Biochemist: The target is a Mur ligase middle domain protein from Monoglobus.

Target sequence: MIRINNSLIINAESPNEIKNVIIDDLDIITCGLSLKSSVTASSIDDSGFLYCIQRGFSTCGSDEIILPQEFKIGWDKKAENIYPCLELVTLMLVSGKTPDEISENIYFYN

Starting nanobody sequence: DVQLQASGGGSVQAGGSLRLSCVASQNLDNANSVGWYRQVPGSQRERVALIFDEGVIYAGSVEGRFTISRDNAKNSIYLQMNNLKPEDSAVYYCRAQYPRGYWGQGTQVTVSS

The two are predicted to dock like this:
């Protein structure tokens, strides 16, 4: 679970972690593998995955909103656990990196 | 803009029940989270119940007594409150996140001894 600005990036498989957060009006961003999560992955293979935004979220300190879209992320081999990859890409977006910057410059070694 | 209309508050004796309703002006399928909060004057707003993705969480003080639910066909969020106690007296606010949070106007719940 990661807090950045007023956003809280959560692994959808660990919902009870939010009970310990004392700031109650944070904007939730869930990383998951279902249609319900804010972000997900598809087209997962040995070369990478498609990072998918299913619902928009705030970026750059809440002044901007990134809209539903998708972009490719590369890795050397399929990760056993994709959630750290999803969380890190989400963190980069919330921090103000663009999809193009992330897709062109980020590569996971698993 | 998103509008949320809360209703269902009122006065009730301790041990009683109330059901709060909140109607959203936008499709709840687009919300990253929906929930109910409460506030007593002079205190911080407290999270009572939250739905996000497939998860539901409750404040410890209401767990087992309150049930949050939603009906996406009616764009509505509900809070069933059973076995009410005087300490549950507060203004109750619904919140929906699209992706920023939007608040309902609040509905007063008053529980008498």
């Amino acid at each position: 679970m990661i807090r950045i600005n007023n956003s809280l990036i959560i692994n959808a498989e660990s919902p009870n972690e939010i009970k310990n957060v004392i700031i109650d009006d944070l904007d939730i961003i869930t990383c998951g593998l279902s249609l319900k999560s804010s972000v997900t992955a598809s087209s997962i293979d040995d070369s990478g995955f498609l990072y998918c935004i299913q619902r928009g979220f705030s970026t750059c300190g809440s002044d901007e909103i990134i809209l539903p879209q998708e972009f490719k992320i590369g890795w050397d081999k399929k990760a056993e656990n994709i959630y750290p990859c999803l969380e890190l890409v989400t963190l980069m977006l919330v921090s103000g990196k663009t999809p193009d910057e992330i897709s062109e410059n980020i590569y996971f070694y698993n | 803009d998103v509008q949320l209309q809360a209703s269902g508050g009122g006065s009730v004796q301790a041990g009683g029940s109330l059901r709060l309703s909140c109607v959203a002006s936008q499709n709840l399928d687009n919300a990253n989270s929906v929930g109910w909060y409460r506030q007593v004057p002079g205190s911080q707003r407290e999270r009572v119940a939250l739905i996000f993705d497939e998860g539901v969480i409750y404040a410890g003080s209401v767990e087992g007594r309150f049930t949050i639910s939603r009906d996406n066909a009616k764009n509505s969020i509900y809070l069933q409150m059973n076995n009410l106690k005087p300490e549950d007296s507060a203004v109750y606010y619904c919140r929906a996140q699209y992706p920023r949070g939007y608040w309902g106007q609040g509905t007063q719940v008053t529980v008498s001894s």

Structural biologist: Every structure and outcome here is a computational prediction, untested by experiment.

Biochemist: What does F52S in the binder's CDR2 do?

Structural biologist: F52 rests against target I10, P15 and I18. Serine is predicted to weaken binding greatly. The mutant cannot be placed reliably, but a small polar side chain probably leaves this hydrophobic patch uncovered. The starting design remains our template.

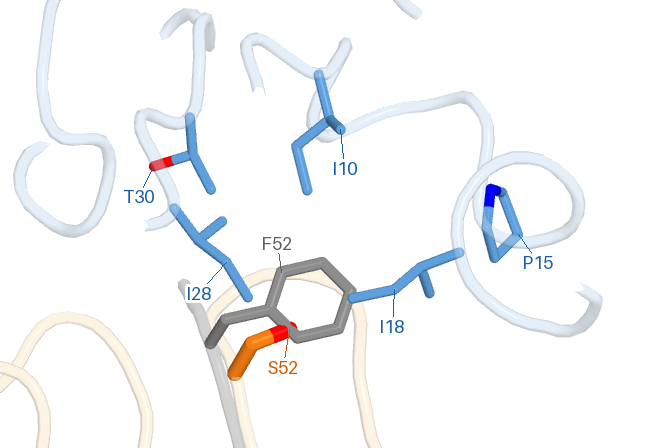
F52S with target I10, P15, I18, I28 and T30, showing the old side chain in gray, the new in orange and target residues in blue. These views use one predicted model apiece and draw its polar contacts as dashes; the discussion ignores those that don't recur across predictions.

Biochemist: And R95N, in CDR3?

Structural biologist: R95 forms a salt bridge with target D27 and a hydrogen bond to the backbone of target D25. The mutant underperforms in silico, and its pose is uncertain. Asparagine presumably lacks the charge and reach this acidic stretch favors.

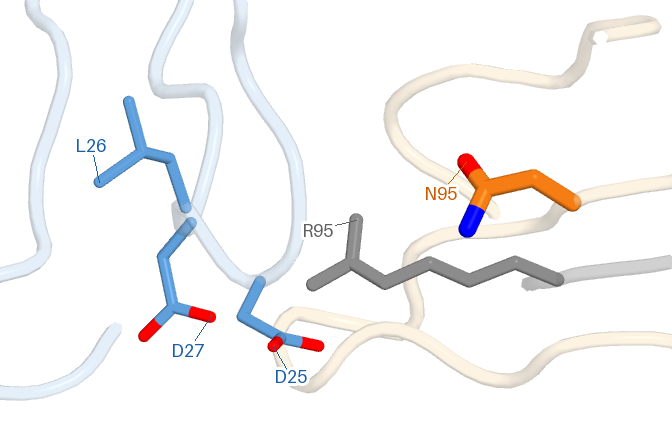
R95N with target D25, L26 and D27.

Biochemist: What about reversing a CDR3 charge with R100E?

Structural biologist: R100 hydrogen-bonds to the backbone of target S62. Predicted binding is about the same. Glutamate only grazes target D27 and S58, suggesting that the original bond contributes little.

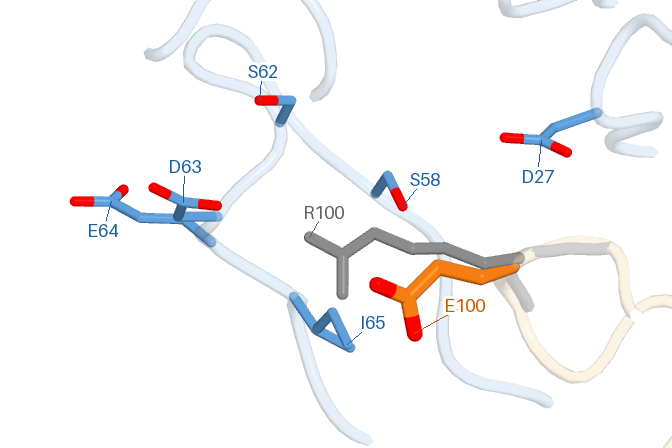
R100E with target D27, S58 and S62 to I65.

Biochemist: How does N32L in CDR1 fare?

Structural biologist: N32 hydrogen-bonds to the target at S38, R55 and the G56 backbone. Leucine is expected to reduce affinity. No dependable pose emerges, but its similarly sized, nonpolar side chain cannot make those bonds, which likely explains the loss.

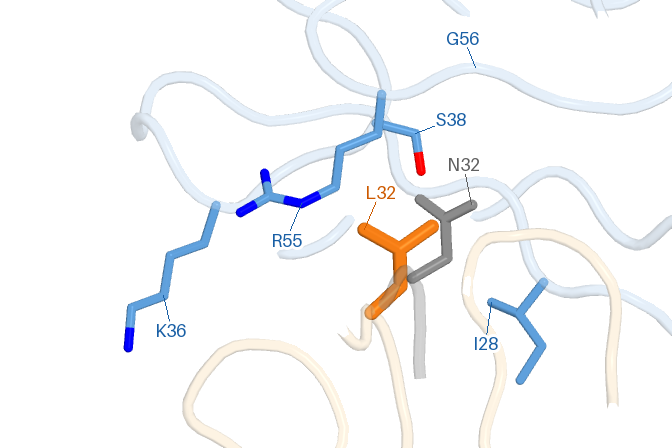
N32L with target S38, R55 and G56.

Biochemist: What happens with I57R in CDR2?

Structural biologist: I57 lies against target P15, I18 and K19. Predicted binding is weaker with arginine. The new contacts are uncertain, though a positive charge plausibly sits poorly on a nonpolar patch beside a lysine.

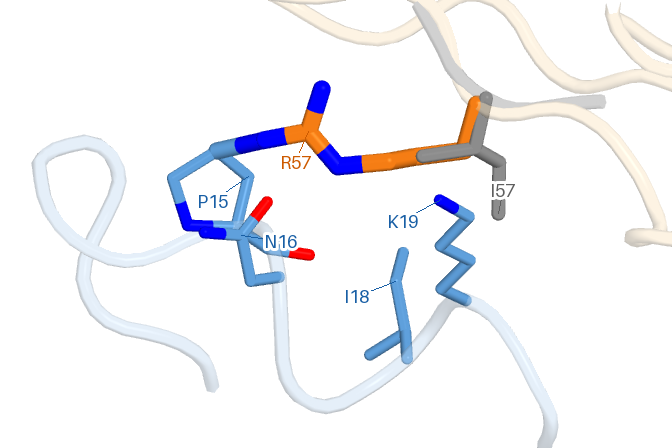
I57R with target P15, N16, I18 and K19.

Biochemist: And Q97M in CDR3?

Structural biologist: Q97 nestles against target D27 and I28 and hydrogen-bonds to the I28 backbone. This mutant underperforms badly in silico, with no trustworthy placement. Methionine has comparable length but no amide, which points to the hydrogen bond as important.

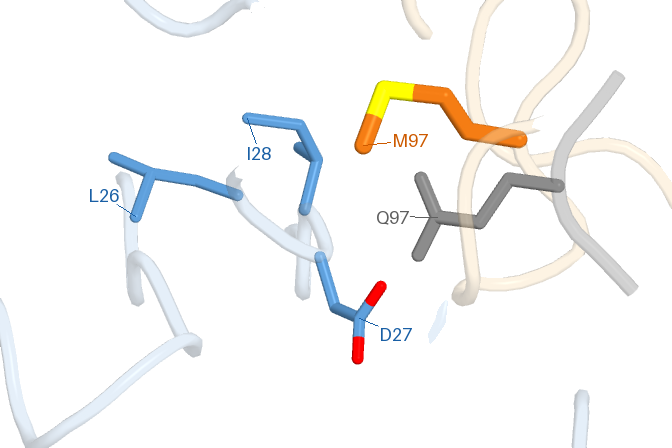
Q97M with target L26, D27 and I28.

Biochemist: What does G101S do in the same loop?

Structural biologist: G101 only brushes target D27. Serine is predicted to strengthen binding greatly. It hydrogen-bonds to D27, and the backbone of binder P99 gains hydrogen bonds with target S58. The hydroxyl may anchor CDR3 where it can pair with that target strand. This mutant becomes the template.

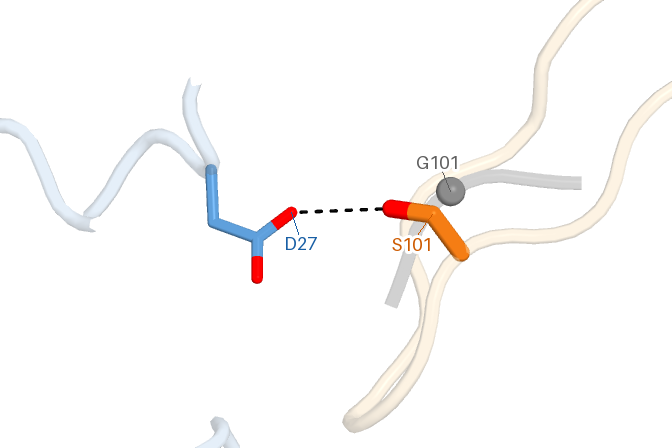
G101S with target D27.

Biochemist: And nearby, P99A?

Structural biologist: Besides its backbone bonds to target S58, P99 touches target G56, F57 and I65. Alanine outperforms the template in silico. It keeps the S58 bonds and the contacts with G56 and I65. The contacts don't explain the gain, though removing proline's ring may let the backbone settle more comfortably. The template now carries G101S/P99A.

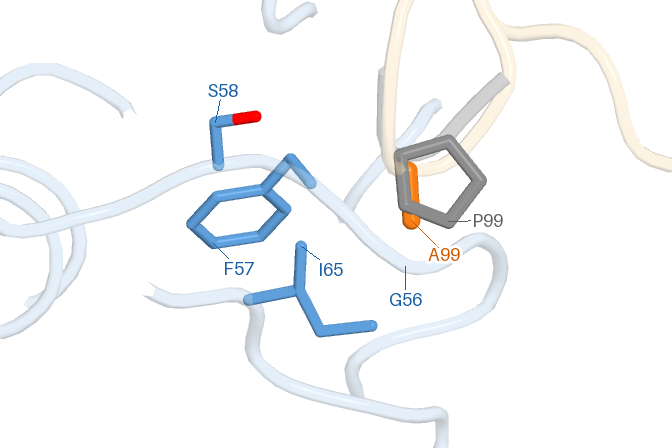
P99A with target G56, F57, S58 and I65.

Biochemist: How does N32L behave on this template?

Structural biologist: Here N32 leans on target R55 and hydrogen-bonds to target S38 and the G56 backbone. Predicted binding is far weaker, and the pose is again unresolved. The CDR3 substitutions apparently cannot make up for losing these polar contacts.

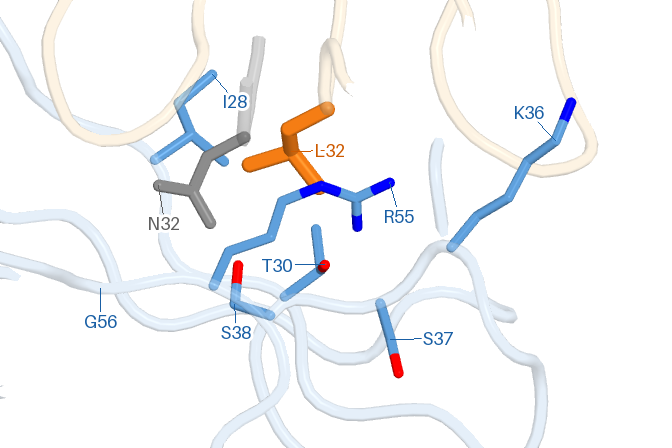
N32L with target K36, S37, S38, R55 and G56.

Biochemist: What about its CDR1 neighbor, with S33H?

Structural biologist: S33 touches target I28. Expected affinity hardly moves. Histidine touches the same residue, so there seems to be room for a ring but no reward for it.

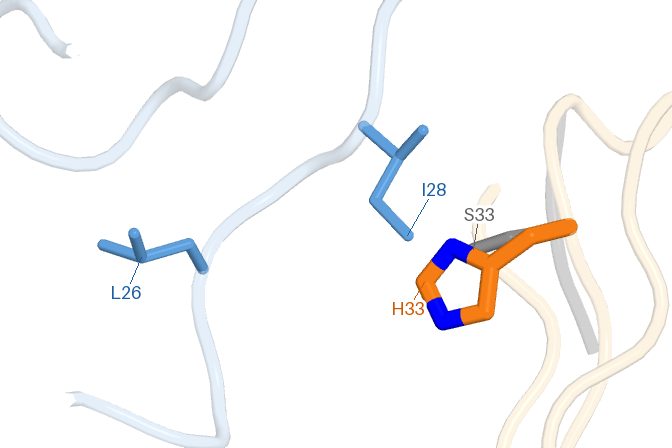
S33H with target L26 and I28.

Biochemist: And E54D in CDR2?

Structural biologist: E54 lies against target K36 and forms a salt bridge with it. The mutant roughly matches the template in silico. Aspartate keeps the bridge, so either length seems to fit. Binder D53 also gains a hydrogen bond to target T30, without evident benefit.

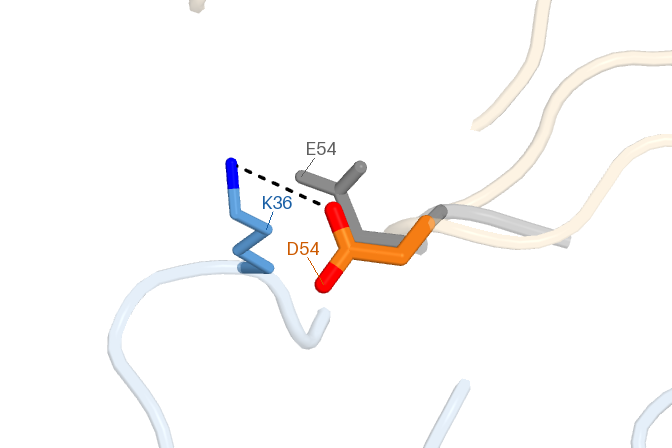
E54D with target K36.

Biochemist: What does D29E do in CDR1?

Structural biologist: The backbone of D29 hydrogen-bonds to target R55. Predicted binding is essentially unchanged. Glutamate retains that bond, presumably because it doesn't depend on the side chain.

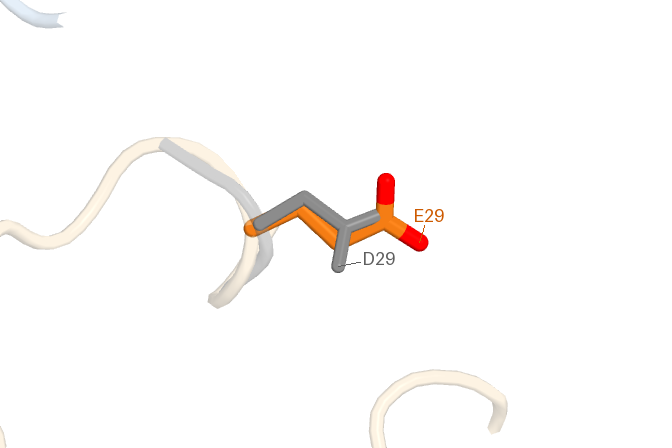
D29E, with no target residue near enough to draw.

Biochemist: What about removing a CDR2 charge with E54N?

Structural biologist: The template still has E54, paired with target K36. The substitution is about neutral in silico. Asparagine merely skims target A12, S34 and K36, so the salt bridge looks dispensable, perhaps because water competes for both charges.

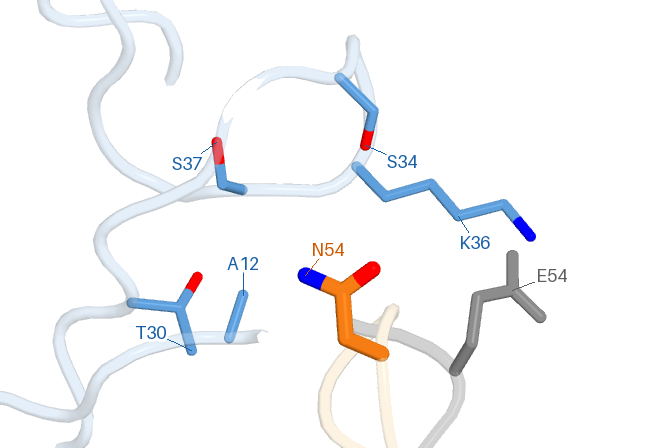
E54N with target A12, S34 and K36.

Biochemist: How does Q97N fare in CDR3?

Structural biologist: Q97 still contacts target D27 and I28 and bonds to the I28 backbone. Asparagine is expected to reduce affinity sharply. It hydrogen-bonds to D27 instead and loses I28. Elsewhere, binder R47 loses its backbone bond to target D24, and binder E54 no longer rests on target K36. Together with Q97M, this suggests that the position needs both the amide and glutamine's reach.

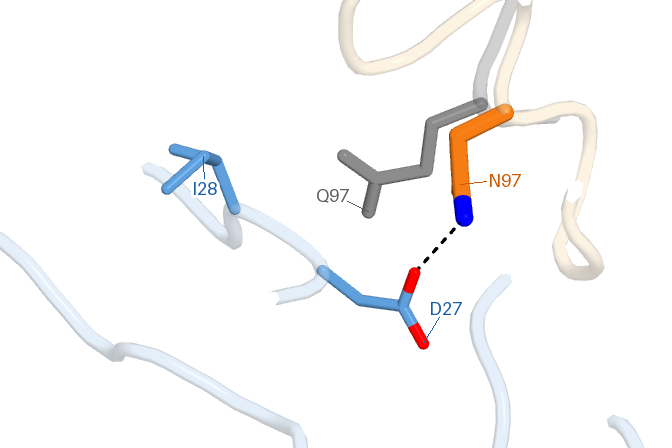
Q97N with target D27 and I28.

Biochemist: And F52I in CDR2?

Structural biologist: In this template F52 covers target P15, I18, I28 and T30. Predicted binding stays about level. Isoleucine keeps I28 and T30, while binder I57 picks up target P15 and binder S33 loses target I28. Given the serine result, hydrophobic bulk seems to matter more than aromaticity. The template keeps F52.

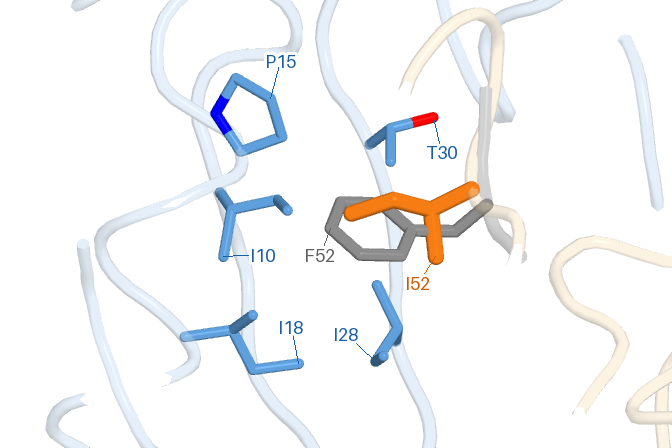
F52I with target I10, P15, I18, I28 and T30.

Biochemist: What happens with N30S in CDR1?

Structural biologist: N30 makes only glancing contact with target R55. No appreciable change in affinity is expected. Serine is just as peripheral, so there is probably little to gain or lose.

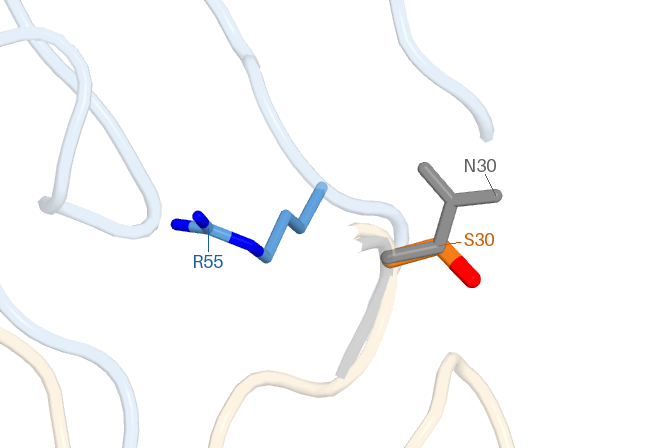
N30S with target R55.

Biochemist: What does G55D do in CDR2?

Structural biologist: G55 has no consistent contact with the target. Aspartate is expected to enhance affinity. It settles against target P15, and binder D53 gains hydrogen bonds to target T30 and S37. With no new salt bridge, the benefit may come from added packing and a better-seated loop. The T30 bond alone is an unlikely cause, since E54D also produces it. This substitution joins the template.

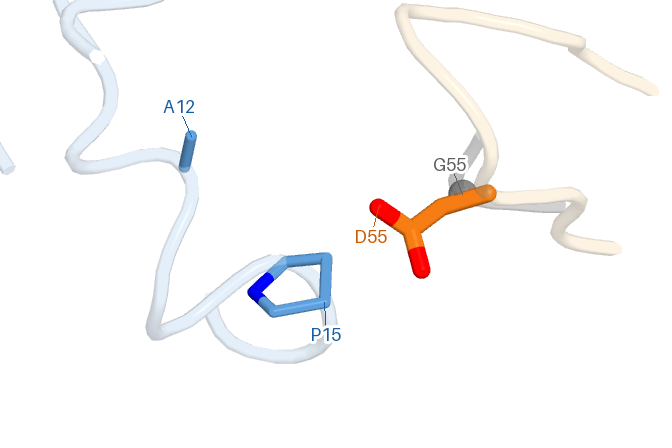
G55D with target A12 and P15.

Biochemist: Which design is best overall?

Structural biologist: It is G55D/P99A/G101S, whose predicted binding is far stronger than the starting design's, with a confidently modelled interface.

Final sequence: DVQLQASGGGSVQAGGSLRLSCVASQNLDNANSVGWYRQVPGSQRERVALIFDEDVIYAGSVEGRFTISRDNAKNSIYLQMNNLKPEDSAVYYCRAQYARSYWGQGTQVTVSS

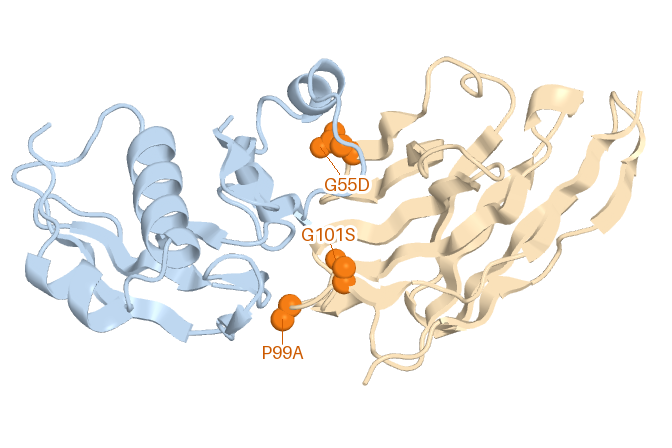
The final complex, with the target pale blue, the binder pale orange and the G55D/P99A/G101S side chains as orange spheres.

Biochemist: So what does this target want from a binder?

Structural biologist: The predictions favor precise polar partners along target D25 to I28. On the binder, that means arginine at 95 for charge and reach, glutamine at 97 for the bond to the target backbone, and serine at 101 to engage target D27. Alanine is preferred to proline at binder position 99, where the backbone pairs with target S58. Framework residues Y37 and R47 of the binder hold target D24, though no mutant tests them.

They also favor binder N32 for its hydrogen bonds, phenylalanine or isoleucine at 52 and isoleucine at 57 over the target's hydrophobic patch, and aspartate over glycine at 55. Binder positions 29, 30, 33, 54 and 100 tolerate the substitutions tried, without gain.

The predictions argue against a small polar residue at binder position 52, arginine at 57, leucine at 32, a short neutral side chain at 95, and shortening the side chain or removing the amide at 97.